Side-chain variants of a minibinder against a bacterial response regulator domain

The target was a bacterial protein containing a response regulatory domain, and the sequence used may represent that domain alone. The site combined a largely hydrophobic helical surface, edged by acidic residues, with the neighbouring loops.

Target sequence: MCVLIVEDEPLVRTMAADIFIDAGYRVYEACDASDALTILEGRDDIGAVFTDIEMPGMTGLALASAVRGRWPSMAVLVTSGRVRPGPGELPEGAGYIAKPYMPDELVNQLGELVTQEK

The starting binder, 71 residues in three helices: MAELAAALIRKMGTAEGLYLWLQLSLRHARSRLREVAASPGRNSPRGRRATRFLRRLERIYVAFIRYLEAQ

Predicted starting complex, target first:
Amino acid sequence: MCVLIVEDEPLVRTMAADIFIDAGYRVYEACDASDALTILEGRDDIGAVFTDIEMPGMTGLALASAVRGRWPSMAVLVTSGRVRPGPGELPEGAGYIAKPYMPDELVNQLGELVTQEK
Amino acid sequence: MAELAAALIRKMGTAEGLYLWLQLSLRHARSRLREVAASPGRNSPRGRRATRFLRRLERIYVAFIRYLEAQ
């Protein structure tokens, strides 16, 4: 099972990828929401999306909503450093983890969401 | 450096958040380097590539940490 990481800052994206690879996941990386949607449309081995809120163009909240609507069984975990989602801004079933996150915290939260979607 | 640090601070929310994130990232990279060094494949092309990549990340994290400590 693969995790799709959506993050426009290359260093932050690399760290997230390294955490998930260490935990035994395979990963795909996208630098924005459009790239993420293209990858999701072309692959069937992705079980989870981990997206930052603050990105150029489509926000991670908008991406999370689109993903939940188009792939109802996809686990979605949203992260941010500045902007915290208000009540109801997350699509139903999506999770949230604030930056800075601990590596084990990130892996545990994603794993719980993936289990919920089974 | 200053422009890159400012962009990362915006991404992390605060300078303190970035500093903590850099400390966690550095610790993780060093843990990964120890794992590769102990692995049977450490001298394979994949193992050497992983080591070079992780050492580059380590140097980047240290540079940003030192920058933030110096103000």
């Amino acid at each position: 099972m693969c995790v799709l990481i959506v993050e426009d800052e290359p260093l932050v994206r690399t760290m997230a990828a390294d955490i998930f690879i260490d935990a035994g996941y395979r990963v795909y990386e996208a630098c924005d929401a459009s790239d993420a949607l293209t990858i999701l449309e072309g692959r069937d081995d992705i079980g989870a999306v981990f997206t930052d809120i603050e990105m150029p163009g489509m926000t991670g909240l908008a991406l999370a909503s689109a993903v939940r609507g188009r792939w109802p069984s996809m686990a979605v975990l949203v992260t941010s450093g500045r902007v915290r989602p208000g009540p109801g801004e997350l699509p139903e079933g999506a999770g949230y983890i604030a930056k800075p996150y601990m590596p084990d915290e990130l892996v545990n939260q994603l794993g719980e969401l993936v289990t919920q979607e089974k | 450096m200053a422009e890159l640090a400012a962009a990362l601070i915006r991404k992390m929310g605060t300078a303190e958040g970035l500093y903590l994130w850099l400390q966690l990232s550095l610790r993780h990279a060093r843990s990964r380097l120890r794992e590769v060094a102990a692995s049977p494949g450490r001298n394979s092309p994949r193992g050497r590539r992983a080591t070079r990549f992780l050492r580059r990340l380590e140097r980047i994290y240290v540079a940003f940490i030192r920058y933030l400590e110096a103000q």

Binder helix 1 lay against target E7, D8, E9, D52 and K99. Helix 2 crossed target L11, V12, M15, P100 and M102 and ran on toward D18 and D22, while helix 3 rested on target L11 and T14. The structures and outcomes were computed rather than measured, so every effect on binding is a prediction. Each candidate was built on, and compared with, the best design so far, called the template.

1. L54F enlarged a helix 3 leucine that only grazed target D18. If I had to sum up its predicted effect in a word, it would be better, and by a wide margin. The phenylalanine packed against D18, probably because the ring spanned a gap that leucine could not fill. This candidate became the template.

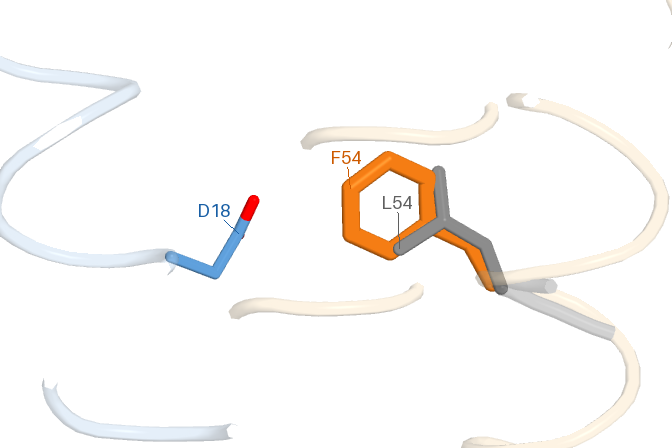
Binder L54F beside target D18, with the old side chain in gray, the new one in orange and the target residue in blue. Only one of the repeated predictions is pictured each time, with dashes for its possible hydrogen bonds; some don't hold up in repeat predictions, and the text doesn't count them.

2. S31R replaced a helix 2 serine that had no lasting contact with the target. The binder bearing S31R was predicted to engage the target far more tightly than the template did. The arginine formed a salt bridge with target D22, suggesting that a long, positive side chain suited this acidic edge. The mutation was carried forward.

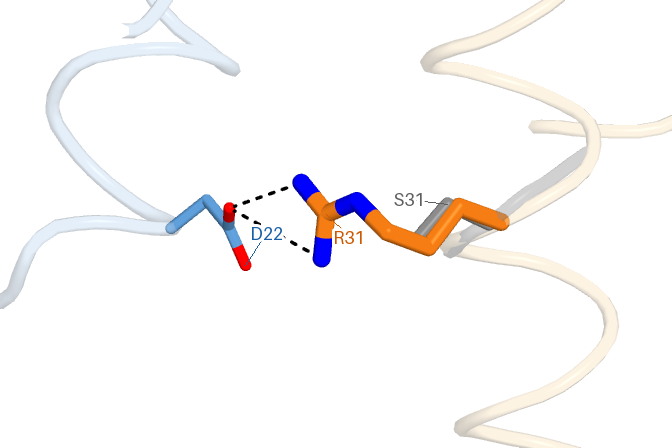
Binder S31R with target D22.

3. G13L, L20F and W21I came together. Binder G13, in a loop, brushed target G81 and R82; on helix 2, L20 rested on target P100, and W21 lay against target L11, V12, M15 and P100. The variant's predicted affinity sank far below the template's. No reliable bound arrangement emerged, so there were no new contacts to read. Losing the broad tryptophan ring was a plausible cause, though added bulk at either of the other positions could also have interfered. The template stood.

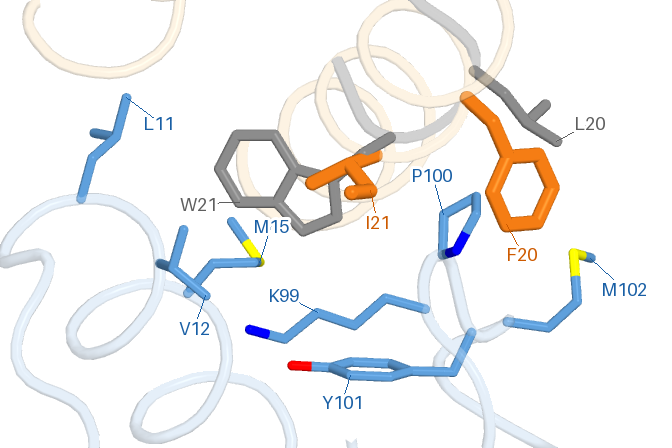
Binder W21I and L20F, laid onto the template's pose, with target L11, V12, M15 and P100.

4. R10D, K11H and R32K changed three basic residues. On helix 1, R10 skimmed target E54 and R82, while K11 formed salt bridges with target E7, D8 and D52, leaned on E9 and hydrogen-bonded to the E54 backbone, close to the like charge of K99. On helix 2, R32 paired with target D18 and D22. With these mutations, computed binding came out much weaker, and they were dropped. Binder D10 gained a salt bridge to R82, H11 hydrogen-bonded to E7 and K99 without the lysine's salt bridges, and K32 held only D22. Binder H28 and Y61 also lost their packing on target I19 and L11, respectively. Poorer charge pairing may have contributed, but no single mutation could be blamed.

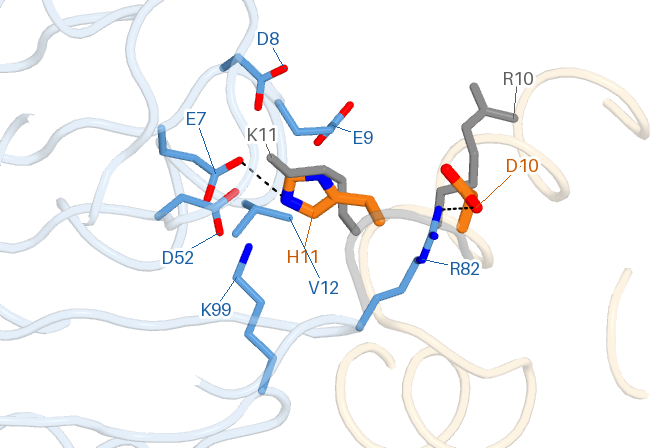
Binder K11H and R10D with target E7, D8, D52, R82 and K99.

5. M12H, R31H and L57Q altered one residue in each helix. M12 had packed against target V12 and K99, R31 had paired with target D22, and L57 had rested on target T14. The prediction for this trio on the target: a large impairment, leaving the template in place. All three new side chains made only glancing contact, and binder W21 came away from target P100. Putting polar groups where hydrophobic ones had packed probably mattered, though that could not be separated from the lost salt bridge.

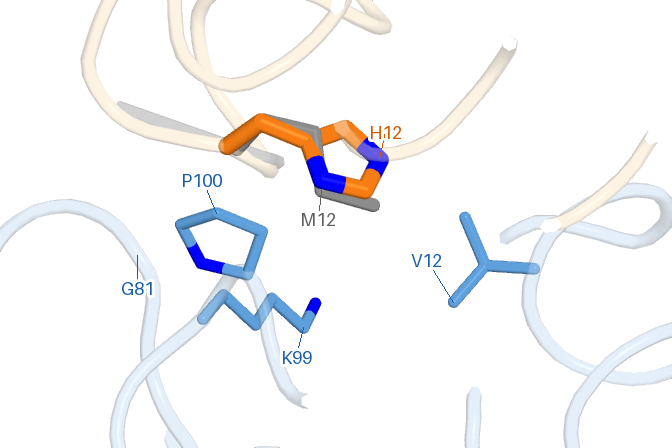
Binder M12H with target V12, G81, K99 and P100.

6. K11R changed only the lysine held among target E7, D8 and D52. Once it was introduced, the modelled interaction weakened sharply, so lysine stayed. Arginine kept the salt bridges to E7 and D8 and the packing on E9, but lost D52 and the hydrogen bond to the E54 backbone. Since the charge was unchanged, the likely problem was fitting the broad guanidinium group into this pocket.

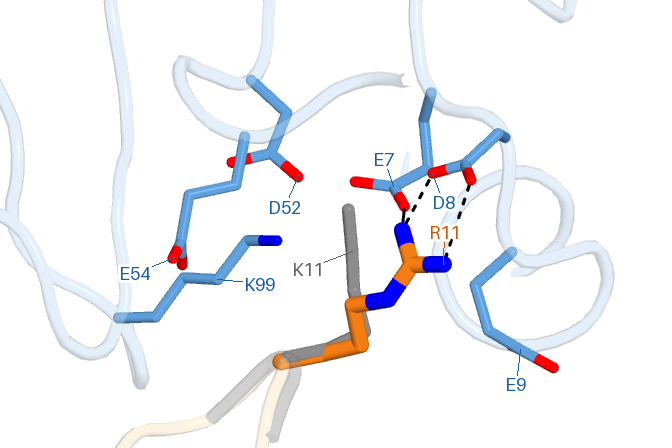
Binder K11R with target E7, D8, E9, D52, E54 and K99.

7. K11N, R31H and R32Q replaced that same lysine and both arginines facing target D22, of which R32 also reached D18. In a word, the predicted effect was neutral, and the template was retained. Binder N11 hydrogen-bonded to target E7 and K99, Q32 hydrogen-bonded to D22, and H31 hardly reached it. Binder H28 lost its hydrogen bond to D18, F53 shifted from target T14 to D18, and binder E35 no longer sat near D22. New hydrogen bonds and relief of like-charge repulsion may have compensated, but the contacts did not really explain why losing those salt bridges cost so little.

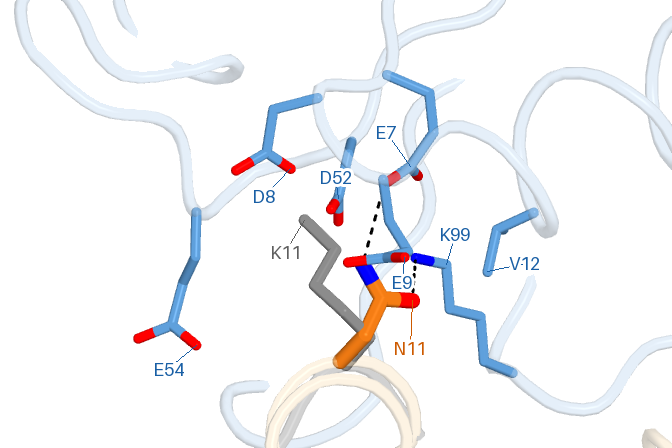
Binder K11N with target E7, D8, D52 and K99.

8. F64L shrank a helix 3 residue that lay against target L11. The variant's expected affinity stayed about level with the template's, and it was not adopted. Leucine scarcely reached L11, which suggested that the ring's contact had contributed little.

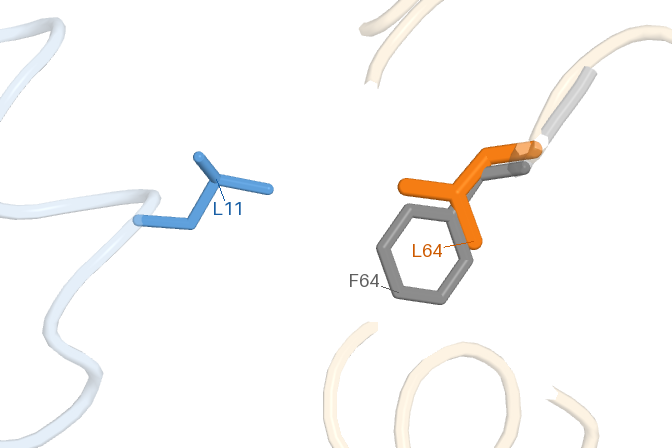
Binder F64L with target L11.

9. A29V, Y61I and F64L combined a change at a helix 2 alanine, which had no stable target contact, with the removal of two helix 3 rings that rested on target L11. With all three, predicted binding came out stronger than for the template. V29 now packed against target M15, whereas I61 only brushed M15 and L64 only brushed L11. As F64L alone had been neutral, the new valine contact was an attractive explanation, but Y61I or the combination could also have been responsible. All three entered the template.

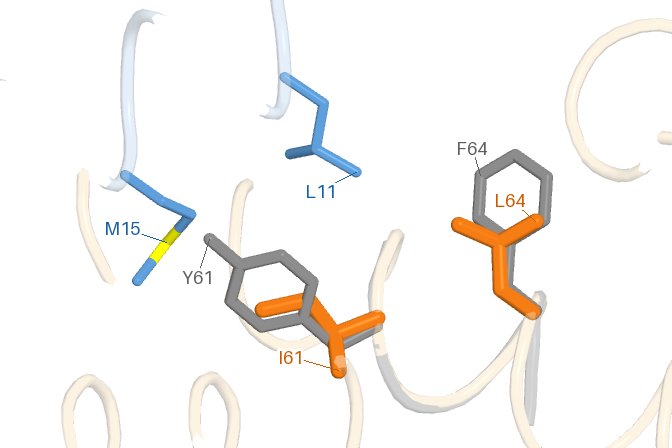
Binder Y61I and F64L with target L11 and M15.

10. L57M exchanged the helix 3 leucine on target T14 for a more flexible hydrophobic residue. The prediction for L57M on the target: probably a wash. Methionine spread across target L11, T14 and M15, but the cost of ordering its side chain may have cancelled the wider contact. Leucine was kept.

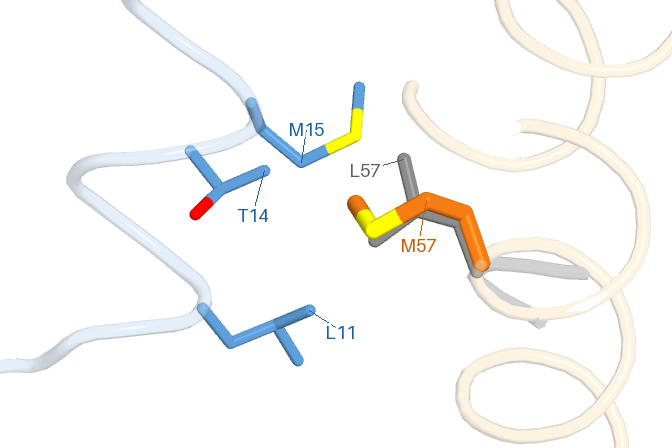
Binder L57M with target L11, T14 and M15.

11. R10A, K11S and G17A changed the arginine that skimmed target E54 and R82, the lysine in the acidic pocket, and a helix 2 glycine just touching target P100. Once they were introduced, the predicted interaction weakened greatly, and the template was unchanged. The binder could not be placed on the target with any confidence. Serine may have been too short to bond as lysine or asparagine had, or the alanine at 17 may have crowded P100, but neither mutation was examined alone.

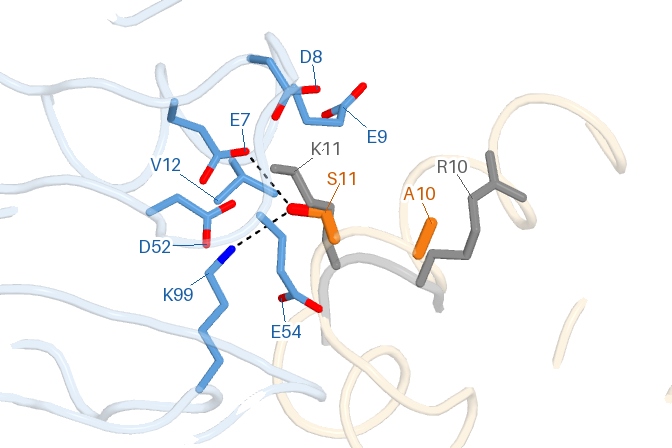
Binder K11S and R10A with target E7, D8, D52, E54 and K99.

12. L4K put a positive charge on helix 1, where leucine had lightly touched target E9. One word for the computed result would be neutral. The lysine found no steady partner, presumably staying in solvent despite the nearby acid, and it was not carried forward.

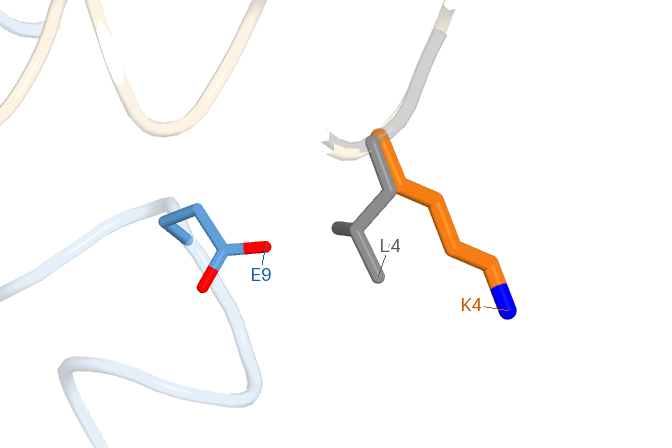
Binder L4K with target E9.

13. R10D, now alone, reversed the charge of the residue on the fringe of target E54 and R82. The binder bearing it was predicted to engage the target about as tightly as the template, which remained in place. Aspartate made a salt bridge and a backbone hydrogen bond with R82, perhaps too exposed to yield a net gain. Although the template had changed since candidate 4, this pointed toward K11H or R32K as the source of that loss.

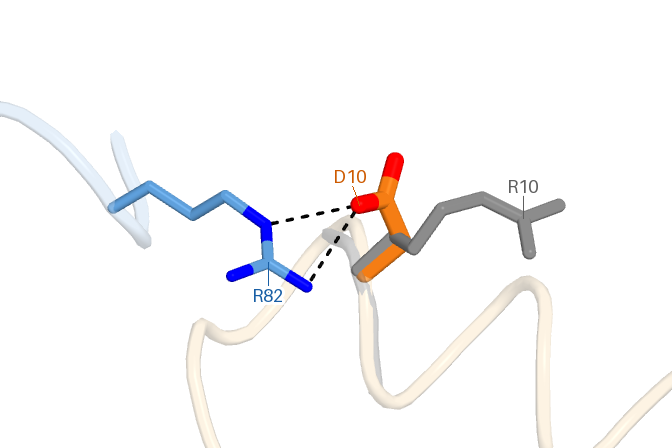
Binder R10D with target R82.

14. R31K exchanged the arginine paired with target D22 for another long, basic residue. The variant's modelled affinity remained roughly level with the template's. Lysine preserved the salt bridge, so the guanidinium group itself seemed dispensable here. The template kept arginine.

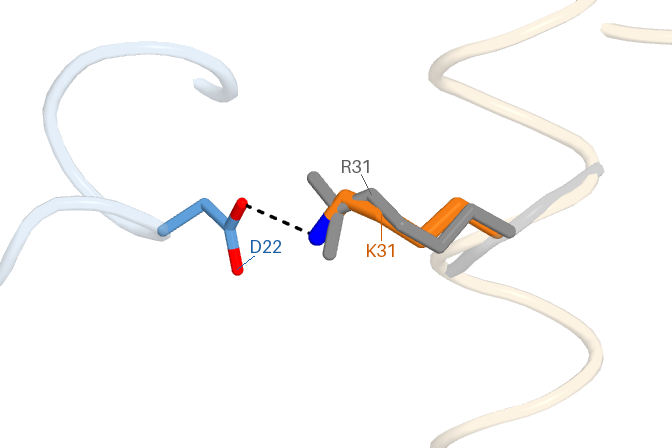
Binder R31K with target D22.

15. L24A, R32A and F53M replaced a helix 2 leucine on target M102, the arginine bridging target D18 and D22, and a helix 3 phenylalanine on target T14. With this set, computed binding came out weaker, and it was set aside. A24 still touched M102, but A32 lost hold of the target and M53 merely grazed D18. Packing on target P100 also passed from binder L20 to binder M12. Reduced hydrophobic bulk and the lack of any polar partner from position 32 were both plausible causes.

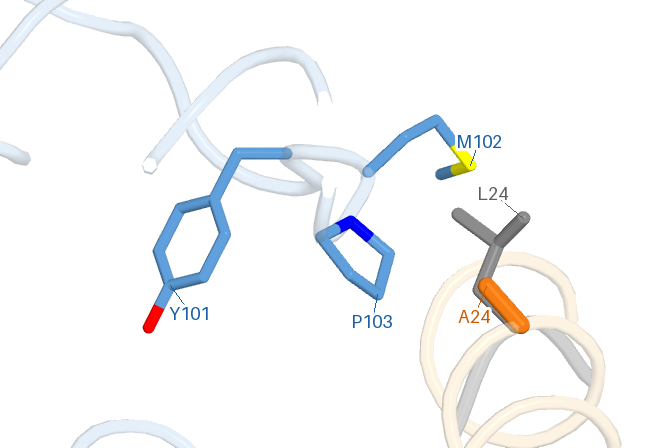
Binder L24A with target Y101, M102 and P103.

16. E35R reversed a helix 2 charge that sat close to the similarly negative target D22. The forecast for E35R on the target: probably no real change. Arginine turned the apparent repulsion into a salt bridge, but with binder R31 and R32 already engaging D22, another partner may have had little to add. It was not adopted.

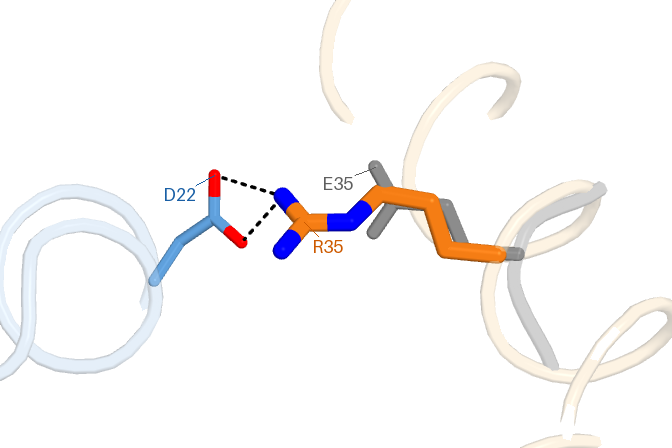
Binder E35R with target D22.

The best design overall was candidate 9, carrying A29V, S31R, L54F, Y61I and F64L. It was predicted to bind far better than the start, and its interface was modelled with confidence.

Final sequence: MAELAAALIRKMGTAEGLYLWLQLSLRHVRRRLREVAASPGRNSPRGRRATRFFRRLERIIVALIRYLEAQ

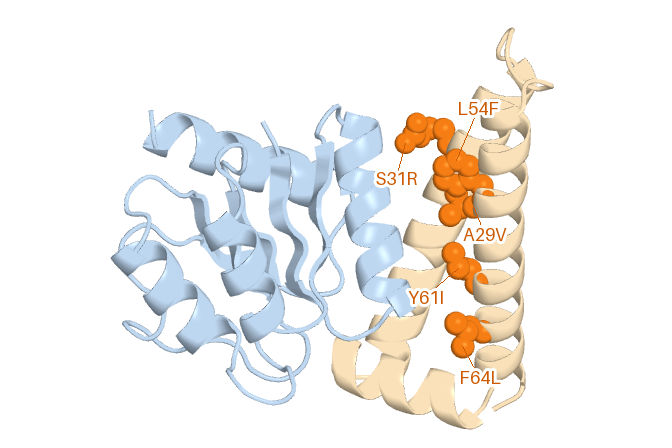
The final complex, with the target in pale blue, the binder in pale orange and the side chains that differ from the start as orange spheres.

The predictions favored a binder that covered target L11, V12, T14, M15, P100 and M102 with hydrophobic side chains, centred on binder W21 and supported by M12, L20, L24, F53 and L57. The clearest gains came from phenylalanine at binder 54, against target D18, and a long basic residue at 31, facing target D22. Binder V29, I61 and L64 helped as a set. Lysine at binder 11 suited the pocket of target E7, D8 and D52, and arginine at 32 spanned D18 and D22, although asparagine and glutamine at these positions were tolerated in one combination.

The predictions argued against arginine at binder 11 and, less certainly because the mutations came in groups, against histidine or serine there, polar residues at 12 and 57, and smaller side chains at 21 and 24 or alanine at 32. Charge changes at binder 4, 10 and 35 brought no predicted benefit, even when they added a salt bridge.